Reshaping a minibinder for ribonuclease VapC

The target was ribonuclease VapC from the Terrabacteria group.

Target sequence: MAPPLIVLDTTVLVDLLRGFDASRQFVDALDRRITCSEVTRVELLQGMRPHERSRTERLLSIVHWVPVDEGIARHAGMLGRRFRQSHSGIGAVDLIVAATALELQAPLATHNVRHFPMFKGLQPPY

Starting binder: QYRYFDDYYGRNPEDRARLERYRRMTPRELYFETRREDRRSGRGSLRDPFSRLMDRLFRRAVLQ

Computed backbone of the complex, before any changes:
């Protein structure tokens, strides 16, 4: 049986790439399949420094990537309509990540907990 | 359109060729290629905690 999924956002993956021990310990202890939206790939590639290319691509090669299909896109749009009035700082990338986790029925690991009010009680993973 | 794209990669055709090669690779092929490239740059070693974690995650993801 395939392991259950966990969705990680850019904040966790950047910590890994930048060598923070707490992120490495967190990821190493996971018993869930590491999963990301393709929008997280965009953010990692956009933000990588030239000397980080090989290690960034190596990390990308082991992640389970979820495309932004029509269902995820529609769900993200509805989340935006629901939370835009009370949380105007939530960006489209956040909405897509949230919708991805909800569609997969998977937990989300992020340090930007204020951007994810649809996940009640969400706390940083480390 | 092509002019803007060429300006983005226009001074380094090796970067463009690398990205095109990566696009055609399976995840397993990409893992070993980038691991090899990282070792050549002097960043990857057997004792490096990042590299050790990547190898463990690769084994969990691919060999199951």
């Amino acid at each position: 049986m395939a392991p259950p999924l966990i969705v990680l956002d850019t904040t966790v993956l950047v910590d890994l790439l930048r060598g923070f021990d707490a992120s490495r310990q967190f990821v190493d202890a996971l018993d869930r399949r590491i999963t990301c939206s393709e929008v997280t790939r965009v953010e990692l590639l956009q933000g990588m420094r030239p000397h980080e290319r090989s290690r960034t691509e190596r990390l990308l090669s082991i992640v389970h990537w979820v495309p932004v299909d029509e269902g995820i896109a529609r769900h993200a749009g509805m989340l935006g309509r629901r939370f835009r009035q009370s949380h105007s700082g939530i960006g489209a990338v956040d909405l897509i990540v949230a919708a991805t986790a909800l569609e997969l029925q998977a937990p989300l690991a992020t340090h930007n907990v204020r951007h994810f009010p649809m996940f009640k009680g969400l706390q940083p993973p480390y | 359109q092509y002019r803007y794209f060429d300006d983005y990669y226009g001074r380094n055709p090796e970067d463009r060729a690398r990205l095109e090669r990566y696009r055609r690779m399976t995840p397993r092929e990409l893992y070993f290629e980038t691991r090899r490239e990282d070792r050549r740059s002097g960043r990857g070693s057997l004792r490096d905690p990042f590299s050790r974690l990547m190898d463990r995650l690769f084994r969990r993801a691919v060999l199951q």

All structures and binding outcomes here are computer predictions, not measurements.

The first mutant combined S51L, L57V and Q64F. Binder S51 had hydrogen-bonded to target R58, L57 lay against target V27, I34 and I62, and Q64 grazed target P3. Predicted binding deteriorated. Phenylalanine settled against P3, but leucine could not keep the hydrogen bond and the shorter valine no longer reached V27. Either loss may have mattered.

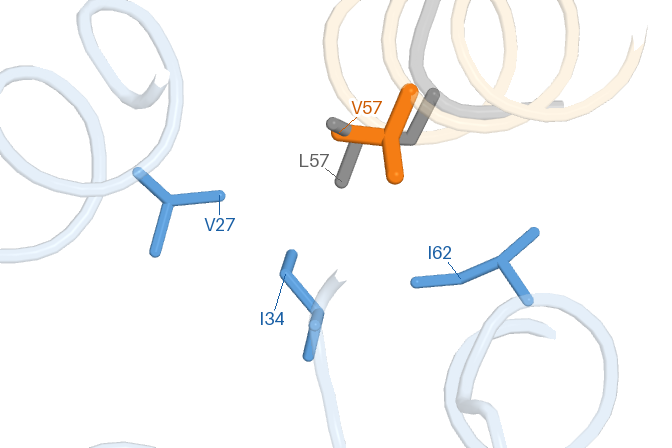
L57V beside target V27, I34 and I62, with the old side chain gray, the new one orange and target residues blue. In every panel, a dashed line is a polar contact in that particular model; only those that persist from model to model count as bonds in the text.

Next came P27T, P49Y and L57Y, at positions that brushed target S61, rested on target R24 and touched the target's V27, I34 and I62 patch, respectively. Predicted affinity stood far below that of the incumbent, the best design so far. No reliable pose emerged, so crowding by the two tyrosines is only a guess.

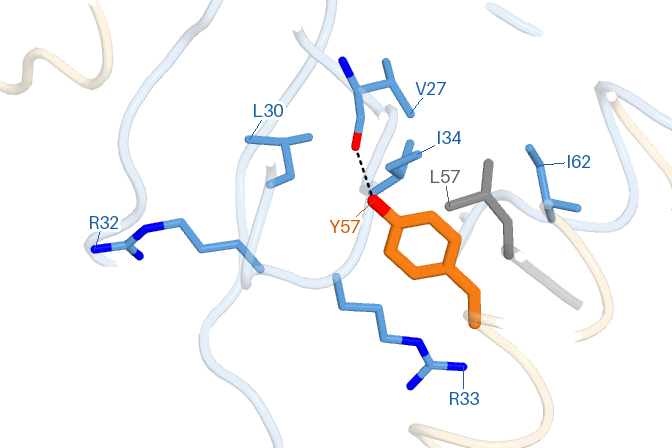
L57Y with target V27, I34 and I62.

Y22F, Y31F and F50T altered three aromatics, which had leaned on target E57, on target R58 and I62, and on target L16, L17 and R55, respectively. The model expected binding to weaken. Both new phenylalanines kept the tyrosines' partners, while threonine retained only R55. Losing hydrophobic contact with the two leucines was the likeliest cost.

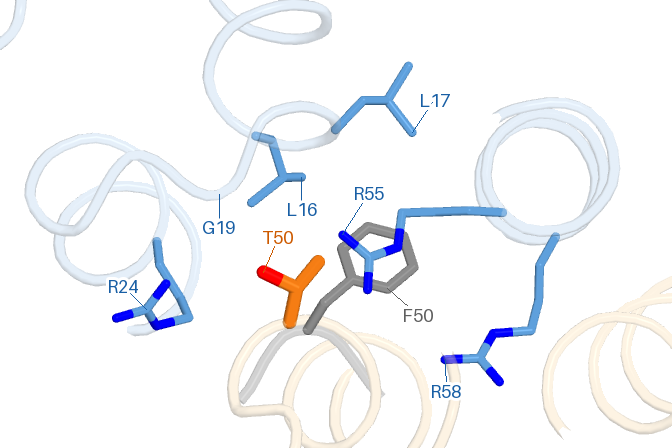
F50T near target L16, L17 and R55.

T34S, R35E and S51W replaced three neighbors of target R58: T34 lay against it and target E57, R35 put a like charge beside it, and S51 hydrogen-bonded to it. This mutant was predicted to bind far worse. Glutamate might seem a natural partner for arginine, but without a trustworthy pose its effect could not be separated from the others.

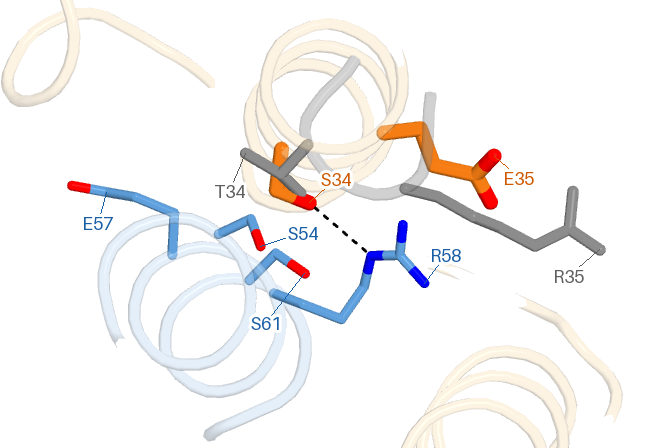
T34S and R35E near target E57 and R58.

Y22F then appeared with D38P and R43E. Binder Y22 touched target E57, D38 touched target S54 and formed a salt bridge with target R58, and R43 sat near the similarly charged target R55. In the model, this was a compromised binder. Its placement was uncertain, though proline cannot form a salt bridge and tends to disrupt helices.

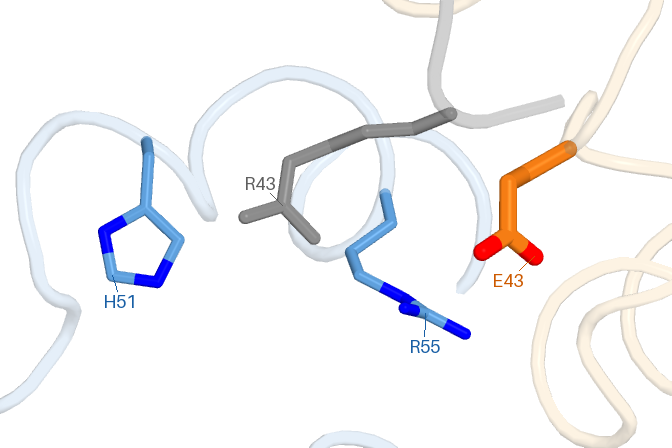
R43E near target H51 and R55, with the mutant laid onto the earlier design's pose.

F5D changed a loop residue with no stable target contact. Predicted binding persisted essentially unchanged, and the incumbent stayed. The aspartate found no partner either, which probably explains the indifference.

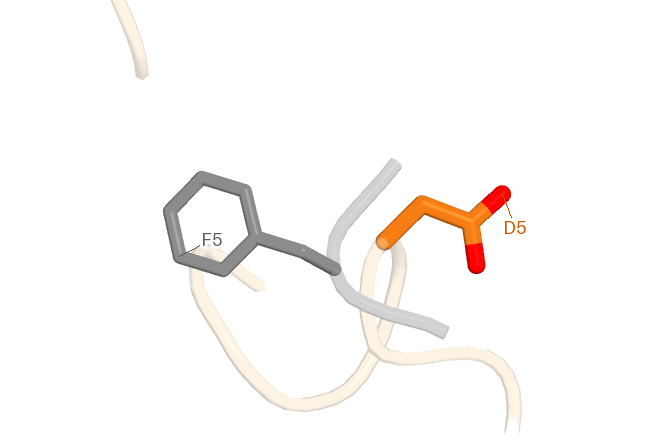
F5D, with no target residue close enough to draw.

D15E, Y22H and D38N changed the salt bridge partners of target R53 (D15) and R58 (D38), along with the tyrosine on target E57. Computed affinity fell below the incumbent's. The model could not place this mutant with confidence, but removing the negative charge beside R58 was one plausible cause.

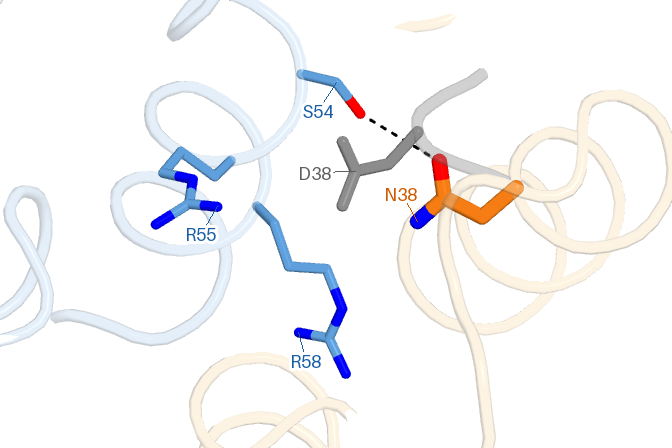
D38N near target S54, R55 and R58.

S51D, D55E and A61W all lay in the binder's third helix. S51 hydrogen-bonded to target R58, D55 had no lasting contact, and A61 just reached target I62. Binding was expected to improve, and this mutant became the incumbent. D51 formed a salt bridge with R58, while W61 spread over target P3, R32 and R33 and made a backbone hydrogen bond to R33. Binder T34 also gained hydrogen bonds to target S54 and R58. E55 remained unengaged, so the charge pair and broad ring probably helped, though neither was tested alone.

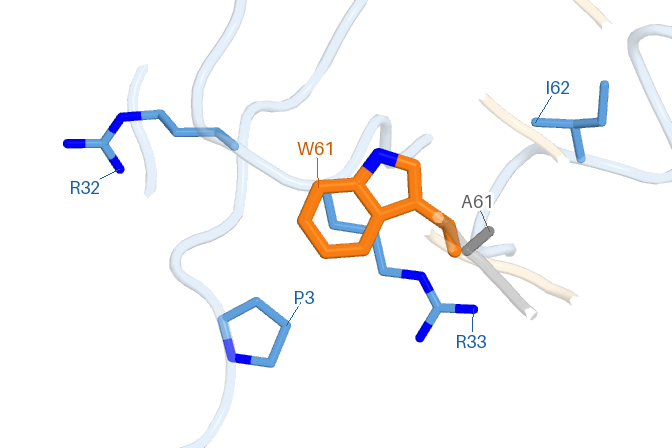
A61W with target P3, R32, R33 and I62.

T34S, E55D and W61Q followed, changing the threonine bonded to target S54 and R58, the idle glutamate, and the tryptophan on target P3, R32 and R33. The mutant was predicted to bind much worse. Serine merely touched R58, without the hydrogen bonds. Glutamine left P3 and R32 and bonded to the backbone of target I34 and I62, apparently too little compensation.

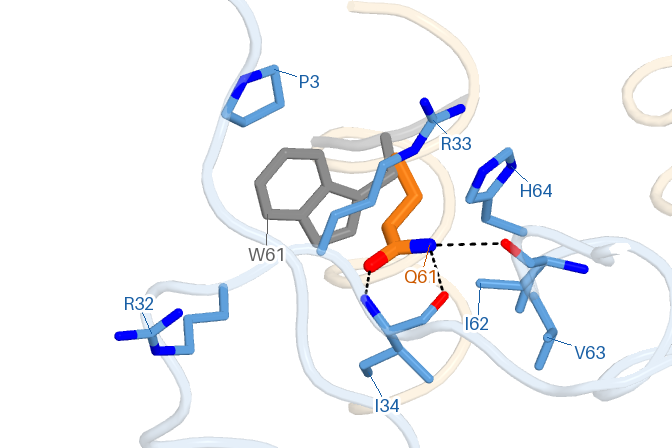
W61Q among target P3, R32, R33, I34 and I62.

D48Y, F50K and D51N replaced the salt bridge partners of target R55 (D48) and R58 (D51), and the ring on target L16, L17 and R55. The prediction was a severely compromised binder, with no dependable pose. Removing two acids and adding a lysine probably suited this arginine-rich surface poorly.

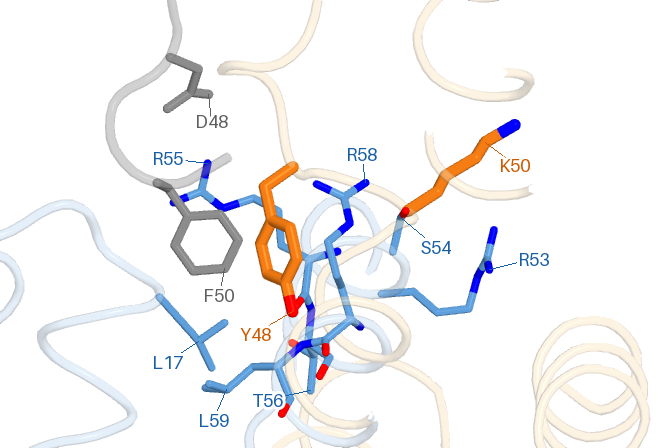
F50K and D48Y near target L17, R55 and R58, with the mutant laid onto the earlier design's pose.

R35L replaced the binder arginine that pressed against target R58. Predicted binding improved, and the replacement was carried forward. Leucine still lay against R58, so it likely kept the useful nonpolar contact while removing the repulsion between two positive charges.

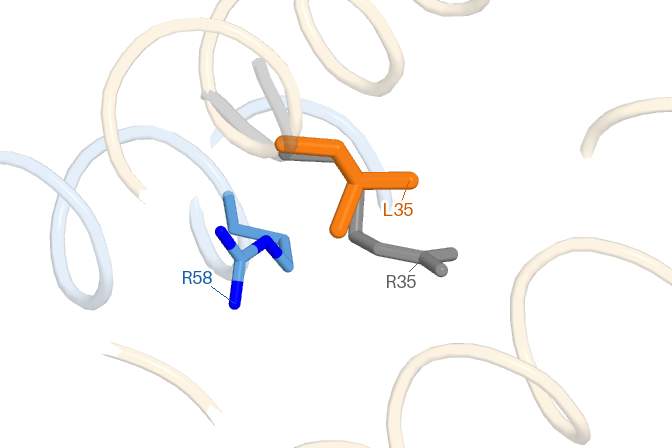
R35L beside target R58.

R43Q changed a loop arginine that only skimmed target H51 and S54. Modelled affinity stood level with the incumbent's, and the replacement was not kept. Glutamine only skimmed H51, suggesting that little was at stake here.

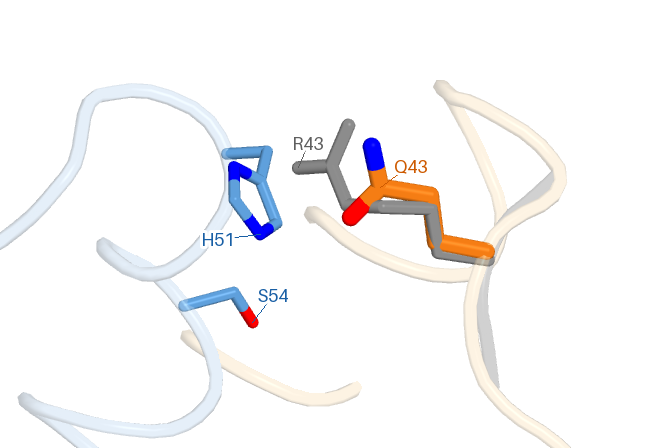
R43Q near target H51 and S54.

F50Q, R56H and R60Y came together. Binder F50 covered target L16, L17 and R55, R56 formed a salt bridge with target D28, and R60 bonded to the backbone of target L30. Binding was expected to weaken sharply. Glutamine hydrogen-bonded to the backbone of L16 and L17 in place of the ring's hydrophobic contact, histidine hardly reached D28, and tyrosine found no steady partner. The losses probably added up.

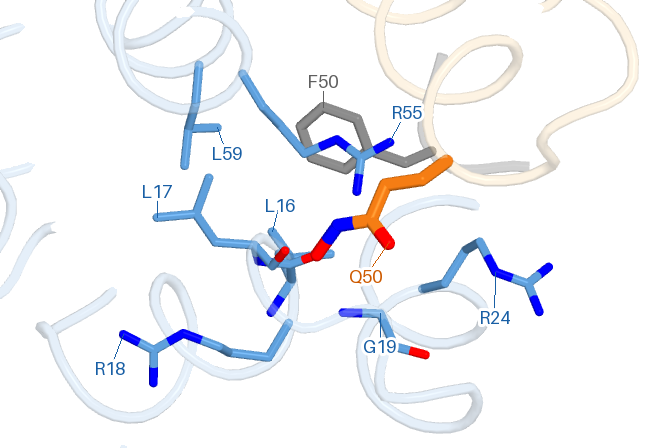
F50Q with target L16, L17 and R55.

L35K, R43Y and L53V altered the leucine on target R58, the arginine near target H51 and S54, and the leucine spanning target R24, V27 and D28. This mutant bound far worse in the model. Tyrosine gained a hydrogen bond to target R55, but valine reached only R24, and binder T34 lost its hydrogen bonds. Lysine also restored a positive charge beside R58, probably reviving the repulsion.

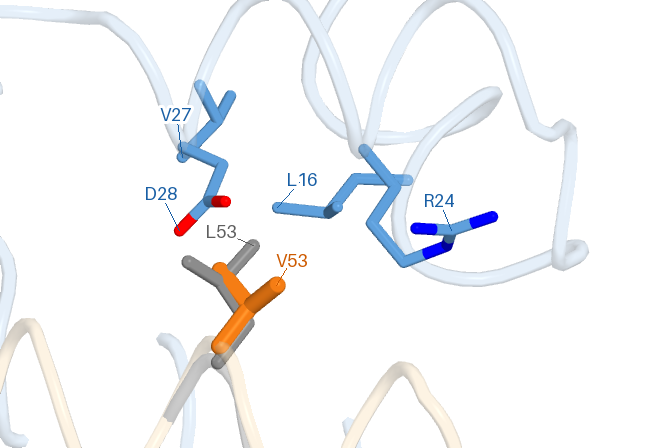
L53V near target R24, V27 and D28.

Y4E, F5D and R11D put acids at three binder loop positions, none of which had a persistent target contact. The mutant was a predicted improvement and became the incumbent. The new residues still made no steady contacts, but binder D7 now lay against target H51 and formed backbone-to-backbone hydrogen bonds with H51 and E52. The added negative charge may have drawn the loop toward this arginine-rich region. F5D alone had made no difference in an earlier background.

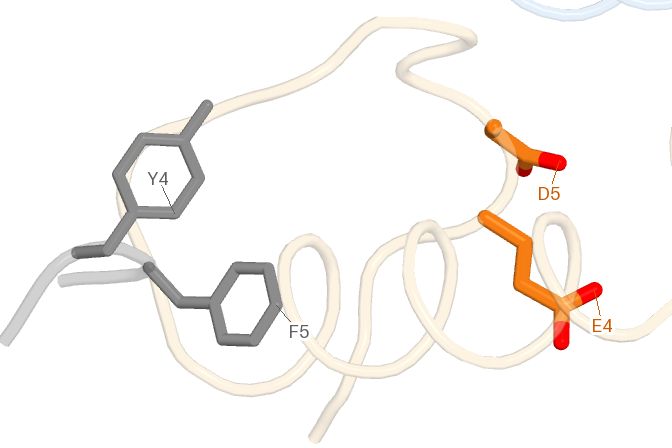
F5D and Y4E, with the old binder laid onto the new pose and no target residue close enough to draw.

R60E reversed the charge of the residue bonded to the backbone of target L30. Predicted binding deteriorated. Glutamate, which cannot donate that hydrogen bond, made no steady contact and may have been repelled by nearby target acids. Binder D7 also lost its hold on target H51 and E52, a distant change the local contacts did not explain.

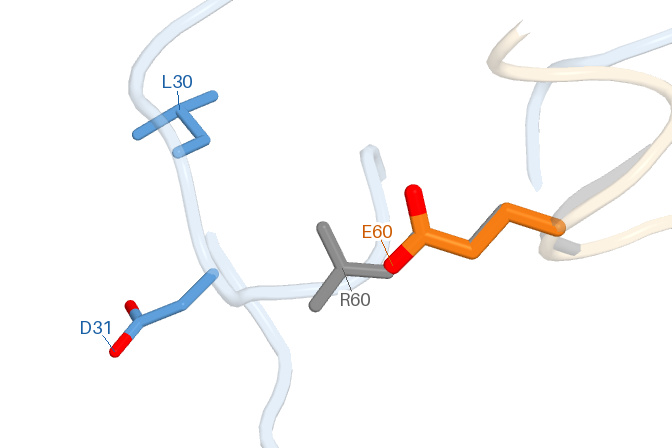
R60E near target L30 and D31.

D38E, F50M and R60K were more conservative replacements. Binder D38 bonded to target S54 and R58, F50 lay on target L16, L17 and R55, and R60 bonded to the target's L30 backbone. Computed affinity dropped below the incumbent's. Glutamate kept the R58 salt bridge but lost the S54 bond, methionine traded L17 for target R24, and lysine only brushed L30 and D31. Binder D7 again released target H51 and E52. Shape seemed to matter as well as chemical class.

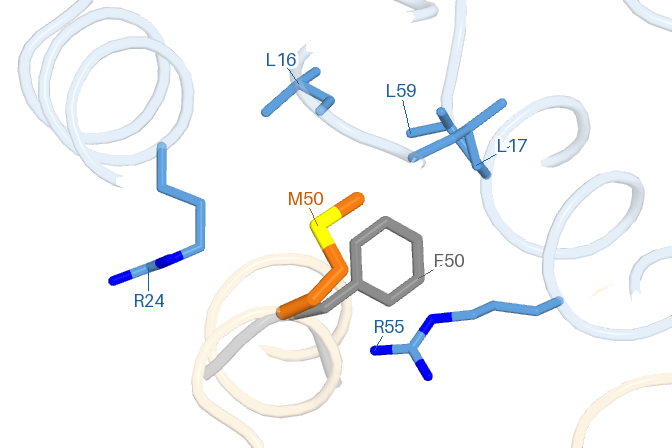
F50M with target L16, L17, R24 and R55.

D7Q, T34A and W61Q changed three well-connected residues. D7 ran along target H51 to S54 with a salt bridge to R53, T34 hydrogen-bonded to target S54 and R58, and W61 covered target P3, R32 and R33. The model expected weaker binding. Q7 disengaged, and neighboring binder Y8 left target M48, R49 and P50. Alanine lost the hydrogen bonds, and Q61 again shifted toward target I34 and I62. Any of these could have contributed.

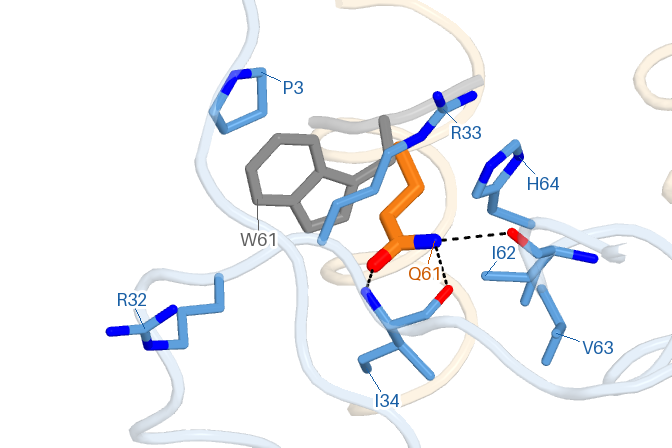
W61Q with target P3, R32, R33, I34 and I62.

Y8M replaced the tyrosine that lay across target M48, R49 and P50 and made a backbone hydrogen bond to target R53. The mutant was predicted to bind about as well, and the incumbent stayed. Methionine kept only R49 and P50, while binder D48 gained a salt bridge to target R55, perhaps offsetting the loss.

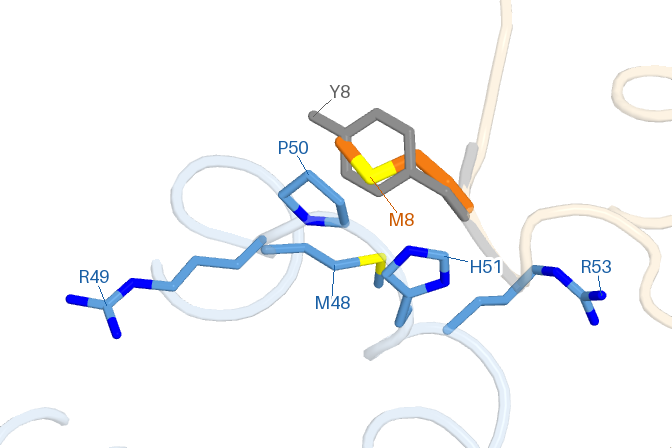
Y8M near target M48, R49, P50 and R53.

The best design overall carried Y4E, F5D, R11D, R35L, S51D, D55E and A61W. It had a confidently modelled interface and was predicted to bind far better than the starting binder.

Final sequence: QYREDDDYYGDNPEDRARLERYRRMTPRELYFETLREDRRSGRGSLRDPFDRLMERLFRRWVLQ

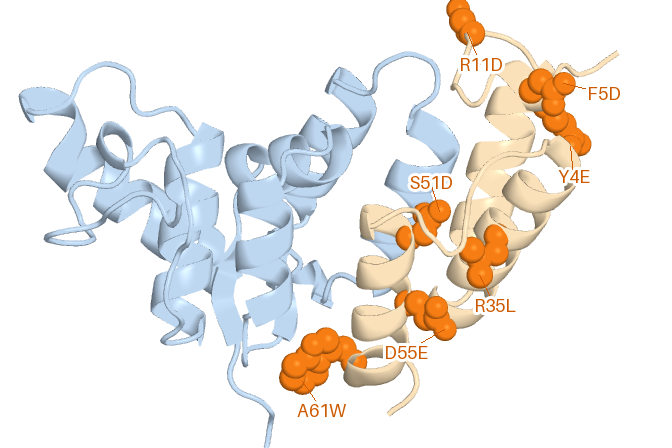
The final complex, with the target pale blue, the binder pale orange and side chains that differ from the start as orange spheres.

The predictions favor a binder that surrounds target R58 with acids at positions 38 and 51, threonine at 34 and leucine rather than a positive residue at 35. They also favor an acidic N-terminal loop, with binder D7 running along target H51 to S54 and pairing with R53. Binder positions 8 and 43 each tolerated a single replacement.

In the third helix, they favor substantial hydrophobic side chains: F50 on target L16 and L17, L53 on target V27, M54 and L57 around target I62, and W61 across target P3, R32 and R33. Positive charge has its place at the target's acidic edge, where binder R56 paired with D28 and R60 bonded to the L30 backbone.

The changes to avoid, on these predictions, are shrinking those hydrophobic residues or making them polar, neutralizing the acids beside target R58, and putting glutamate at binder position 60. Most of these were tested only in combination, so the evidence for individual positions is firmest for leucine at 35 and arginine at 60.